# Nanobody mutations against a Persicobacter Crp/Fnr family regulator

The starting design was a 115-residue nanobody that sat mainly against one loop of a Crp/Fnr family transcriptional regulator from Persicobacter.

Target: MTDVIRELIPENILRENGAQLVEGARGMEIFSEGEAPVFYYQVESGAVKMAHFAEDGREFVQGVFHKGESFGEPAIFGDFPYPSGAFMLEKGRLWKLPSEKLMALLEKRPDLHFKFTRNLSHRLRYKAIMQSENVGAAPQRILRLIEYSMEQAREKKPFLVPLTRQQIADLTGLRVETVIRTIKKLEQKGDLEIADKKVWLK

Starting nanobody: QVQLVESGGALVQPGGSLRLSCAASGFTSSNYSYRWYRQAPGKEREWVAGMNSKGNYKSYEDSVKGRFTISRDDARNTVYLQMNSLKPEDTAVYYCNVTGKTEYWGQGTQVTVSS

Computed backbone of the complex, before any changes:
């Protein structure tokens, strides 16, 4: 099985620059909305969700992050408080690096800095597409998310979708029941393949 | 200087209840995320429950979900852990933890669940 996740900062470089590997339990909050962004985080294992909670308890998911992906770093680069909280979706481990050490590393390694620039640019493009009046139906939302995920992983077809049905639901604003039905429909049309409970973009 | 003082640990029978308190000084509780950890004899310290700085997200380790409730009293600058339906495996030293720019820990309070 090929690992489809590419790390933003190689783990040996994180370790050499003083990053700590910390454990997170399922449901554990990593940082709060409004907190100062004093640490860089990169997923080593498990999954992380960034979300904002309304006063009535409604959840607004901003993103889901897997092995090799980072989260919260726009607040470091932009020098503003975290716009949402971050939470462990699964038990896992995170690289944790003081933000000042991240900035020092990126000054020495502009090639790594460009990885973040590219990543943020693709995220901006994805958000612009998802706000388009041309994206409304469930099949289109799901396919756009999957294409974005493939671009972020720098993978080509056939691409293993690294998201559960519930994660797809959260990120597309669809109910999980709709996602399940729509994925089956897309498989019947030949756009996706379900093998061993996993979804592939063909 | 930030200080955290836990209290409320006691010996209780299985099925009993306790409320732990974490009195904070040197900051307001609304500015920080609070966590409860516990450490049983011979085991690693484990996360039990947490609450974000706004108090609108609360989370619990799977084995305590539905039995434990984290809360706070901003007027008293105190965070609580209400523990119901206690089991022998809940026996541990319970620690209050605050995280942000720097991490702070209390001294711990002993909870013993025994018949």
């Amino acid at each position: 099985m090929t690992d489809v996740i590419r790390e933003l900062i190689p783990e040996n470089i994180l370790r050499e620059n003083g990053a700590q590997l910390v454990e997170g339990a399922r449901g554990m909050e990593i940082f709060s909305e409004g907190e100062a962004p004093v640490f860089y985080y990169q997923v080593e294992s498990g999954a992380v969700k960034m979300a904002h909670f309304a006063e009535d308890g409604r959840e607004f998911v901003q993103g889901v992050f897997h092995k090799g992906e980072s989260f919260g770093e726009p607040a470091i680069f932009g020098d503003f408080p975290y716009p949402s909280g971050a939470f462990m979706l699964e038990k896992g481990r995170l690289w944790k690096l003081p933000s000042e050490k991240l900035m020092a590393l990126l000054e020495k390694r502009p090639d790594l800095h460009f990885k973040f620039t590219r990543n943020l640019s693709h995220r901006l493009r994805y958000k612009a597409i998802m706000q388009s009046e041309n994206v409304g139906a469930a099949p289109q939302r799901i396919l756009r998310l999957i294409e974005y995920s493939m671009e972020q992983a720098r993978e080509k077809k056939p691409f293993l979708v690294p998201l559960t049905r519930q994660q797809i639901a959260d990120l597309t604003g669809l109910r999980v029941e709709t996602v399940i039905r729509t994925i089956k429909k897309l498989e019947q049309k030949g756009d996706l393949e379900i093998a061993d409970k996993k979804v592939w973009l063909k | 200087q930030v200080q955290l003082v836990e209290s409320g640990g006691a010996l209780v029978q299985p099925g009993g209840s306790l409320r732990l308190s974490c009195a904070a000084s040197g900051f307001t509780s609304s500015n920080y995320s609070y966590r409860w950890y516990r450490q049983a004899p011979g085991k690693e310290r484990e996360w039990v429950a947490g609450m974000n700085s706004k108090g609108n997200y609360k989370s619990y380790e799977d084995s305590v979900k539905g039995r434990f409730t984290i809360s706070r009293d901003d007027a008293r600058n105190t965070v609580y852990l209400q523990m119901n339906s206690l089991k022998p495996e809940d026996t541990a030293v319970y620690y209050c933890n605050v995280t942000g720019k720097t991490e702070y820990w209390g001294q711990g309070t002993q909870v013993t669940v025994s018949s």

Numbering is sequential along each chain and follows no antibody scheme. The nanobody's CDR1, CDR2 and framework Trp47 lay along the target's Ala25–Glu33 stretch, with CDR2 also reaching target Phe53 and Phe87 on nearby strands. All structures and outcomes were computed, and none was checked by experiment.

1. Arg35→His + Asn56→Trp replaced an arginine that rested on target Met28 and hydrogen-bonded to the Glu29 backbone, and an asparagine bonded to the target's Phe53 backbone. Predicted affinity fell sharply. No reliable pose emerged, so lost reach at 35 could not be told apart from added bulk at 56.

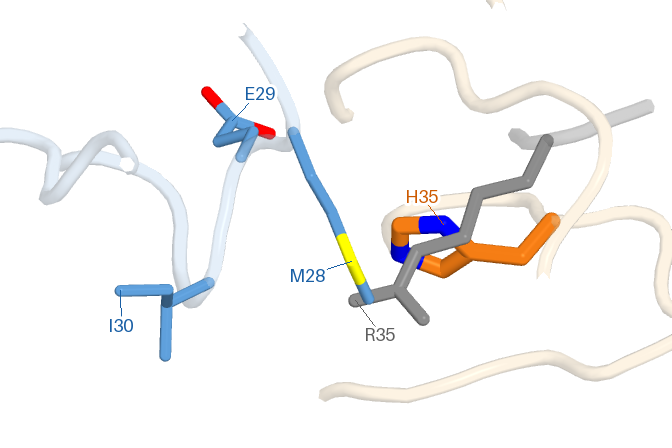
Arg35→His, with the old side chain gray, the new one orange, and target Met28, Glu29 and Ile30 blue. In every panel, a dashed line is a polar contact in that particular model; the description keeps to bonds found in a majority of the models.

2. Asn52→His altered a CDR2 residue that only grazed target Glu29 and Ser32. The mutation was expected to reduce affinity greatly. The nanobody could not be placed with confidence, suggesting little room for a ring here despite the light contact.

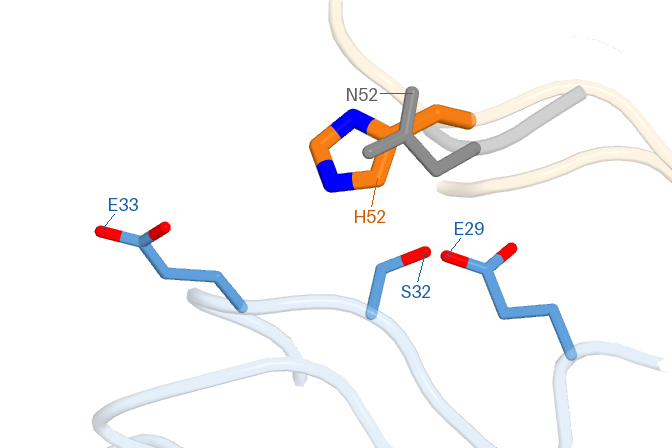
Asn52→His beside target Glu29, Ser32 and Glu33.

3. Asn52→Ile + Tyr57→Asn changed the same asparagine and a tyrosine that hydrogen-bonded to the target's Gly27 backbone and lay against its Phe53 and Phe87. Predicted affinity dropped steeply. The pose was uncertain, and either branching at 52 or the missing ring at 57 may have been responsible.

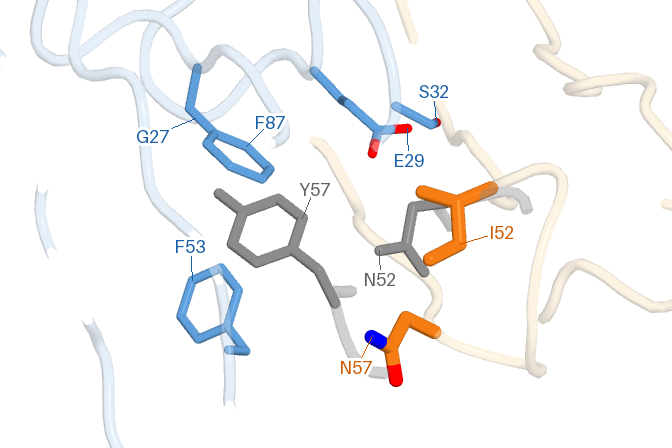
Asn52→Ile + Tyr57→Asn with target Gly27, Glu29, Ser32, Phe53 and Phe87.

4. Ser33→Ala + Ser53→Arg + Lys101→Arg involved all three CDRs. Ser33 had hydrogen-bonded to target Glu29 and Ser32, the Ser53 backbone had bonded to target Ser32, and Lys101 had brushed target Val38. Predicted affinity was essentially unchanged, and the parent stayed. Arg53 added contacts with target Glu33 and Gly34, but Ala33 made no hydrogen bonds and Tyr57 lost its bond to target Gly27, so gains and losses may have cancelled.

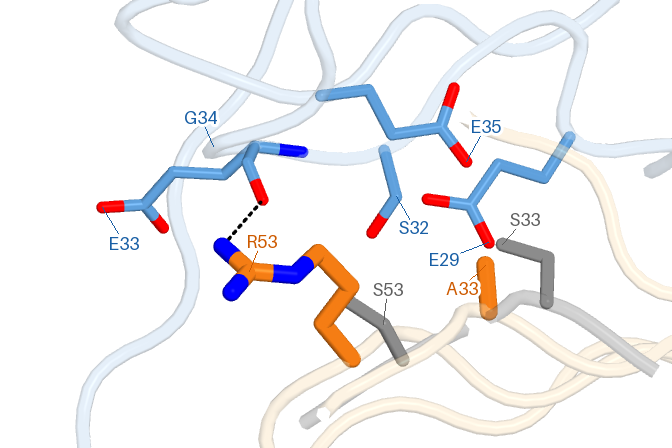
Ser33→Ala + Ser53→Arg with target Glu29 and Ser32 through Glu35.

5. Tyr32→Thr shrank a CDR1 residue that had no lasting contact with the target. Predicted affinity rose, and this mutant became the parent. Thr32 made no lasting contact either, but its neighbours changed partners. Nanobody Ser33 left target Glu29 and Ser32 for Glu35, while nanobody Arg35 moved its hydrogen bond from the target's Glu29 backbone to that of Ile30 and gained a salt bridge with target Glu35. The benefit was probably indirect, through a resettling of CDR1.

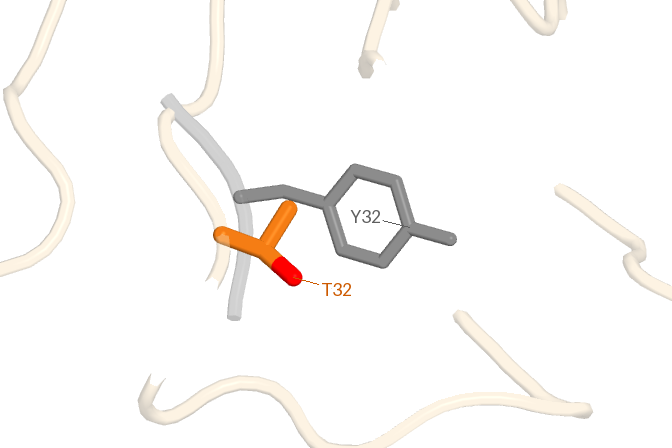
Tyr32→Thr, with no target residue near enough to draw.

6. Tyr57→Glu replaced the tyrosine that, in the new parent, bonded to the target's Gly27 backbone and lay against its Glu29, Phe53 and Phe87. A large fall in predicted affinity followed. Glu57 kept only the phenylalanine contacts, and Ser53 lost its backbone bond to target Ser32. A carboxylate was probably costly to bury against aromatic rings and near another glutamate.

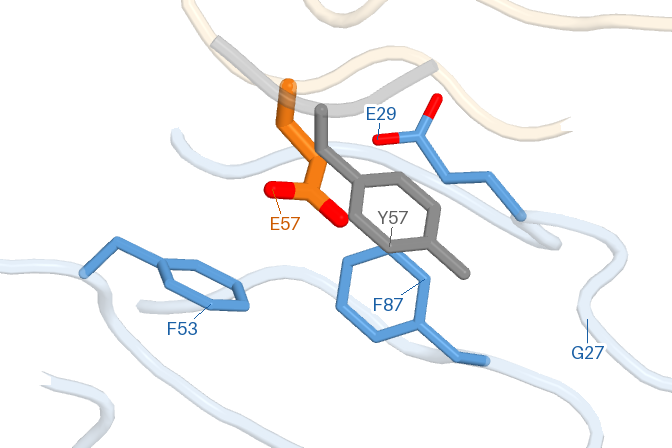
Tyr57→Glu among target Gly27, Glu29, Phe53 and Phe87.

7. Asn52→Asp + Ser53→Thr + Tyr57→Met changed that tyrosine, the asparagine grazing target Glu29 and Ser32, and a serine bonded to target Ser32 and Glu33. The set was expected to reduce affinity. Met57 still met both target phenylalanines, but neither it nor Ser59 bonded to target Gly27, and Thr53 lacked the bond to target Ser32. Hydrophobic contact apparently did not make up for these polar links.

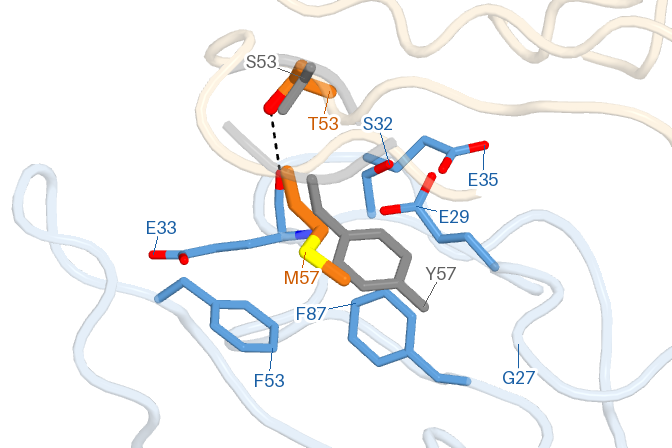
Ser53→Thr + Tyr57→Met with target Gly27, Ser32, Glu33, Phe53 and Phe87.

8. Ser33→Leu + Ser53→Tyr enlarged two serines, the first bonded to target Glu35 and the second to target Ser32 and Glu33. Predicted affinity held about level, and the parent was kept. Leu33 settled against target Glu29 and Phe31, Tyr53 found no stable partner, and the salt bridges to target Glu33 and Glu35 disappeared. New packing may have offset the lost polar contacts.

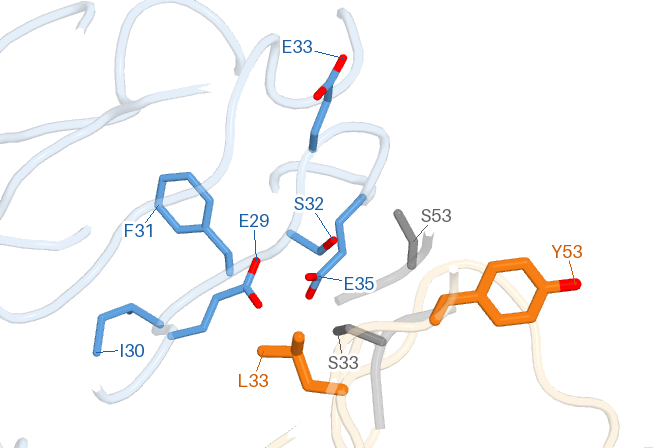
Ser33→Leu + Ser53→Tyr alongside target Glu29 through Glu33 and Glu35.

9. Met51→Arg + Asn52→Tyr + Ser59→Gln altered two residues in light contact with target Glu29 and a serine bonded to the target's Gly27 backbone. Predicted affinity fell far below the parent's. No dependable pose was found; three larger side chains may have crowded CDR2, though none could be singled out.

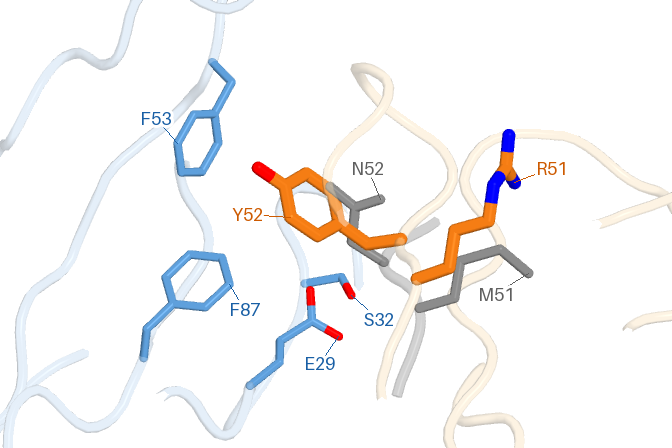
Met51→Arg + Asn52→Tyr with target Glu29, Ser32, Phe53 and Phe87.

10. Ser33→Gly + Tyr57→Thr removed the hydroxyl bonded to target Glu35 and the tyrosine spanning target Gly27, Glu29, Phe53 and Phe87. Predicted affinity declined. Gly33 held target Glu35 through its backbone, and Thr57 touched the phenylalanines but seemed too short to reach target Gly27. Bonds to target Ile30 and Ser32 also went, perhaps reflecting looser binding loops.

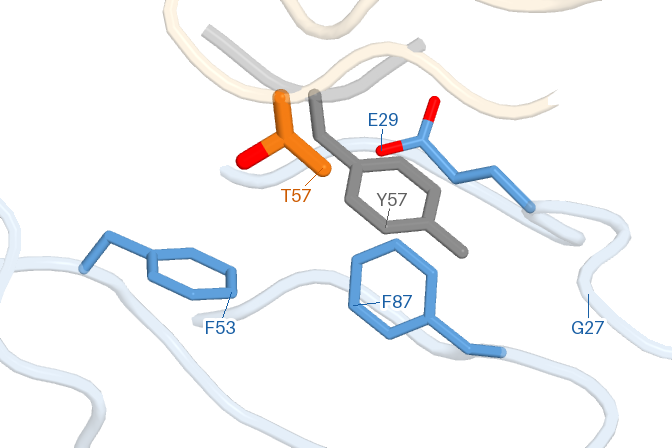
Tyr57→Thr with target Gly27, Glu29, Phe53 and Phe87.

11. Tyr57→Ile + Thr99→Glu + Lys101→Trp changed the same tyrosine and two CDR3 residues. Both had skimmed target Val38, and Thr99 also target Glu35 and Ala36. The mutations were expected to reduce affinity severely. Without a trustworthy pose the cause stayed open, although the lost tyrosine and an acid near target Glu35 were plausible contributors.

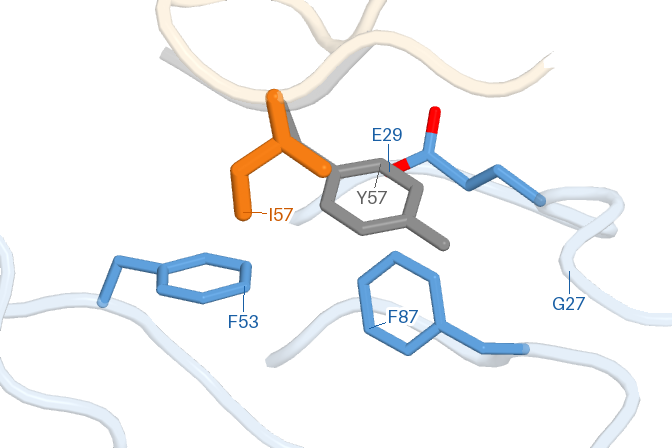
Tyr57→Ile laid onto the parent's pose, with target Gly27, Glu29, Phe53 and Phe87.

12. Tyr57→Trp put a larger aromatic in place of the tyrosine contacting target Gly27, Glu29, Phe53 and Phe87. Predicted affinity fell. Trp57 retained both phenylalanine contacts but lost the bond to target Gly27 and the packing against Glu29. The site appeared to favor tyrosine's shape and hydroxyl over aromatic surface alone.

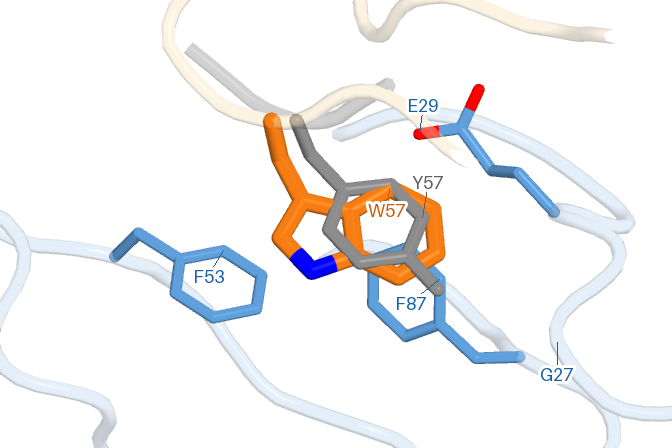
Tyr57→Trp beside target Gly27, Glu29, Phe53 and Phe87.

13. Ser33→Ala + Ser53→Arg replaced the serine bonded to target Glu35 and the one bonded to target Ser32 and Glu33. The pair was expected to enhance affinity and was carried forward. Ala33 rested against target Glu35, while Arg53 kept its backbone bond to target Ser32 and lay along Gly34 and Glu35. A long, positive side chain plausibly suited this acidic loop, though it formed no salt bridge. The same pair had brought no gain in mutant 4, which still had Tyr32 and also carried Lys101→Arg, so context seemed to matter.

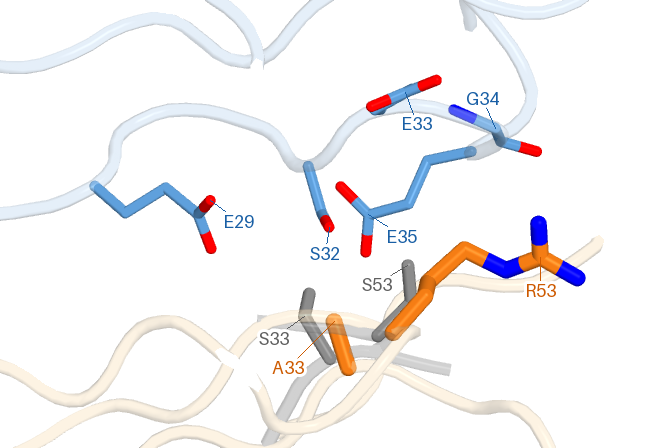
Ser33→Ala + Ser53→Arg against target Glu29 and Ser32 through Glu35.

14. Lys54→Arg exchanged the CDR2 residue that formed a salt bridge with target Glu33. Predicted affinity hardly moved, so lysine stayed. Arg54 made the same bridge, suggesting that either positive side chain served.

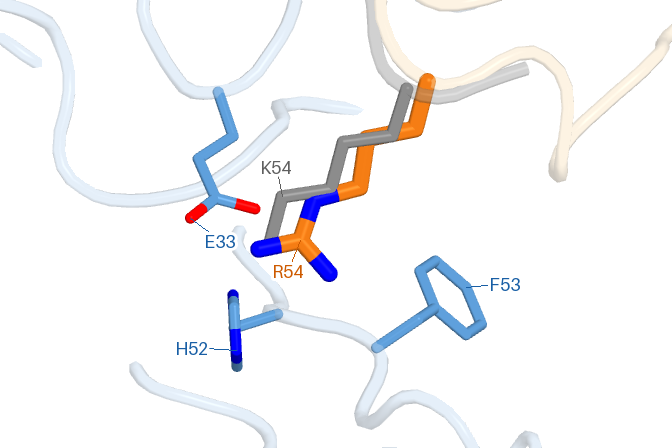
Lys54→Arg with target Glu33, His52 and Phe53.

15. Asn52→Tyr + Arg53→Lys + Asn56→Leu replaced the arginine lying along target Gly34 and Glu35, and two asparagines, one grazing target Glu29 and Ser32 and the other target Phe53 and Ala54. Predicted affinity fell heavily. No convincing pose remained, as with every earlier ring at 52, although the other two mutations could have contributed.

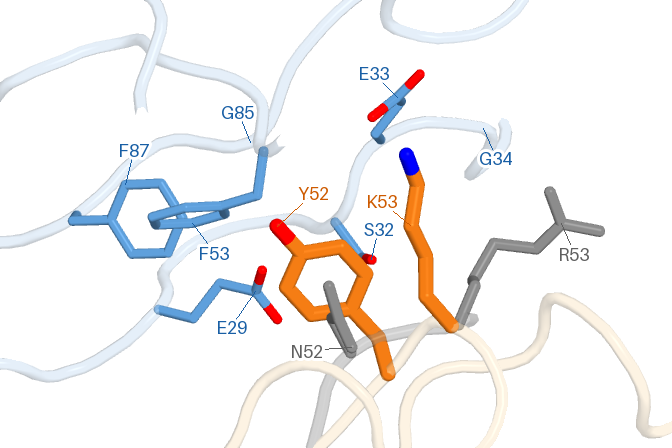
Asn52→Tyr + Arg53→Lys laid onto the parent's pose, with target Glu29, Ser32, Glu33, Gly34, Phe53 and Phe87.

16. Ser29→Phe + Lys58→Ile + Gly100→Thr changed two residues without persistent target contact and a CDR3 glycine that brushed target Ala36 and Val38. Predicted affinity rose, and all three were kept. Phe29 and Ile58 found no steady partners, Thr100 touched the same residues lightly, and Ala33 lost its packing against target Glu35. The contacts did not explain the gain.

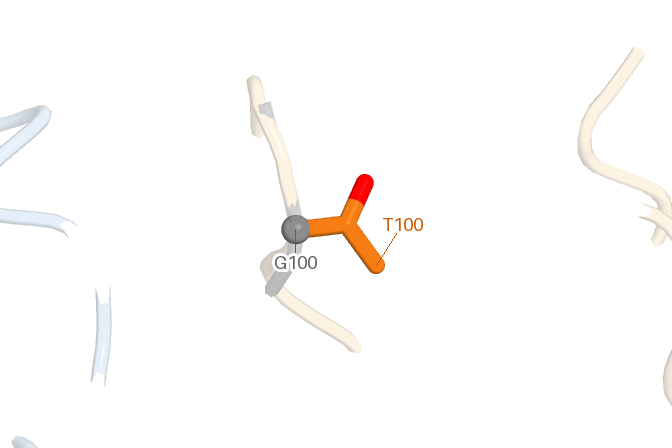
Gly100→Thr, with no target residue close enough to show.

Mutant 16 was the best design, with predicted affinity far above the start and a confidently modelled interface. It carried Ser29→Phe + Tyr32→Thr + Ser33→Ala + Ser53→Arg + Lys58→Ile + Gly100→Thr.

Final nanobody: QVQLVESGGALVQPGGSLRLSCAASGFTFSNTAYRWYRQAPGKEREWVAGMNRKGNYISYEDSVKGRFTISRDDARNTVYLQMNSLKPEDTAVYYCNVTTKTEYWGQGTQVTVSS

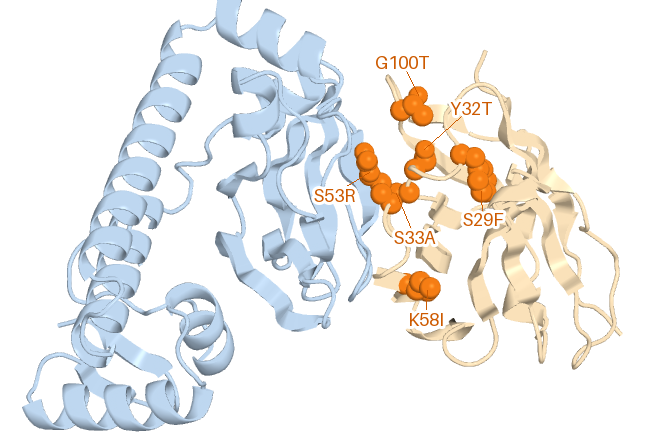
The final complex, with the target pale blue, the nanobody pale orange and side chains that differ from the start as orange spheres.

The predictions favored a binder that hydrogen-bonded to the target loop's backbone, met its acidic residues with positive charge and covered the adjacent phenylalanines. Tyrosine suited position 57 best, reaching target Phe53, Phe87 and the Gly27 backbone, which nanobody Ser59 also held. Arg35 engaged target Ile30 and Glu35, and Arg53 lay along target Ser32, Gly34 and Glu35. Two unmutated residues completed the interface: aromatic Trp47 on target Ala25 and Met28, and acidic Glu103, which touched target Phe39 and paired with target Lys96.

Elsewhere in the nanobody, the predictions favored threonine over tyrosine at 32 and alanine at 33 together with Arg53, and they accepted lysine or arginine at 54. They argued against replacing Tyr57 or adding bulk at Asn52, since every mutant altered at either position had lower predicted affinity.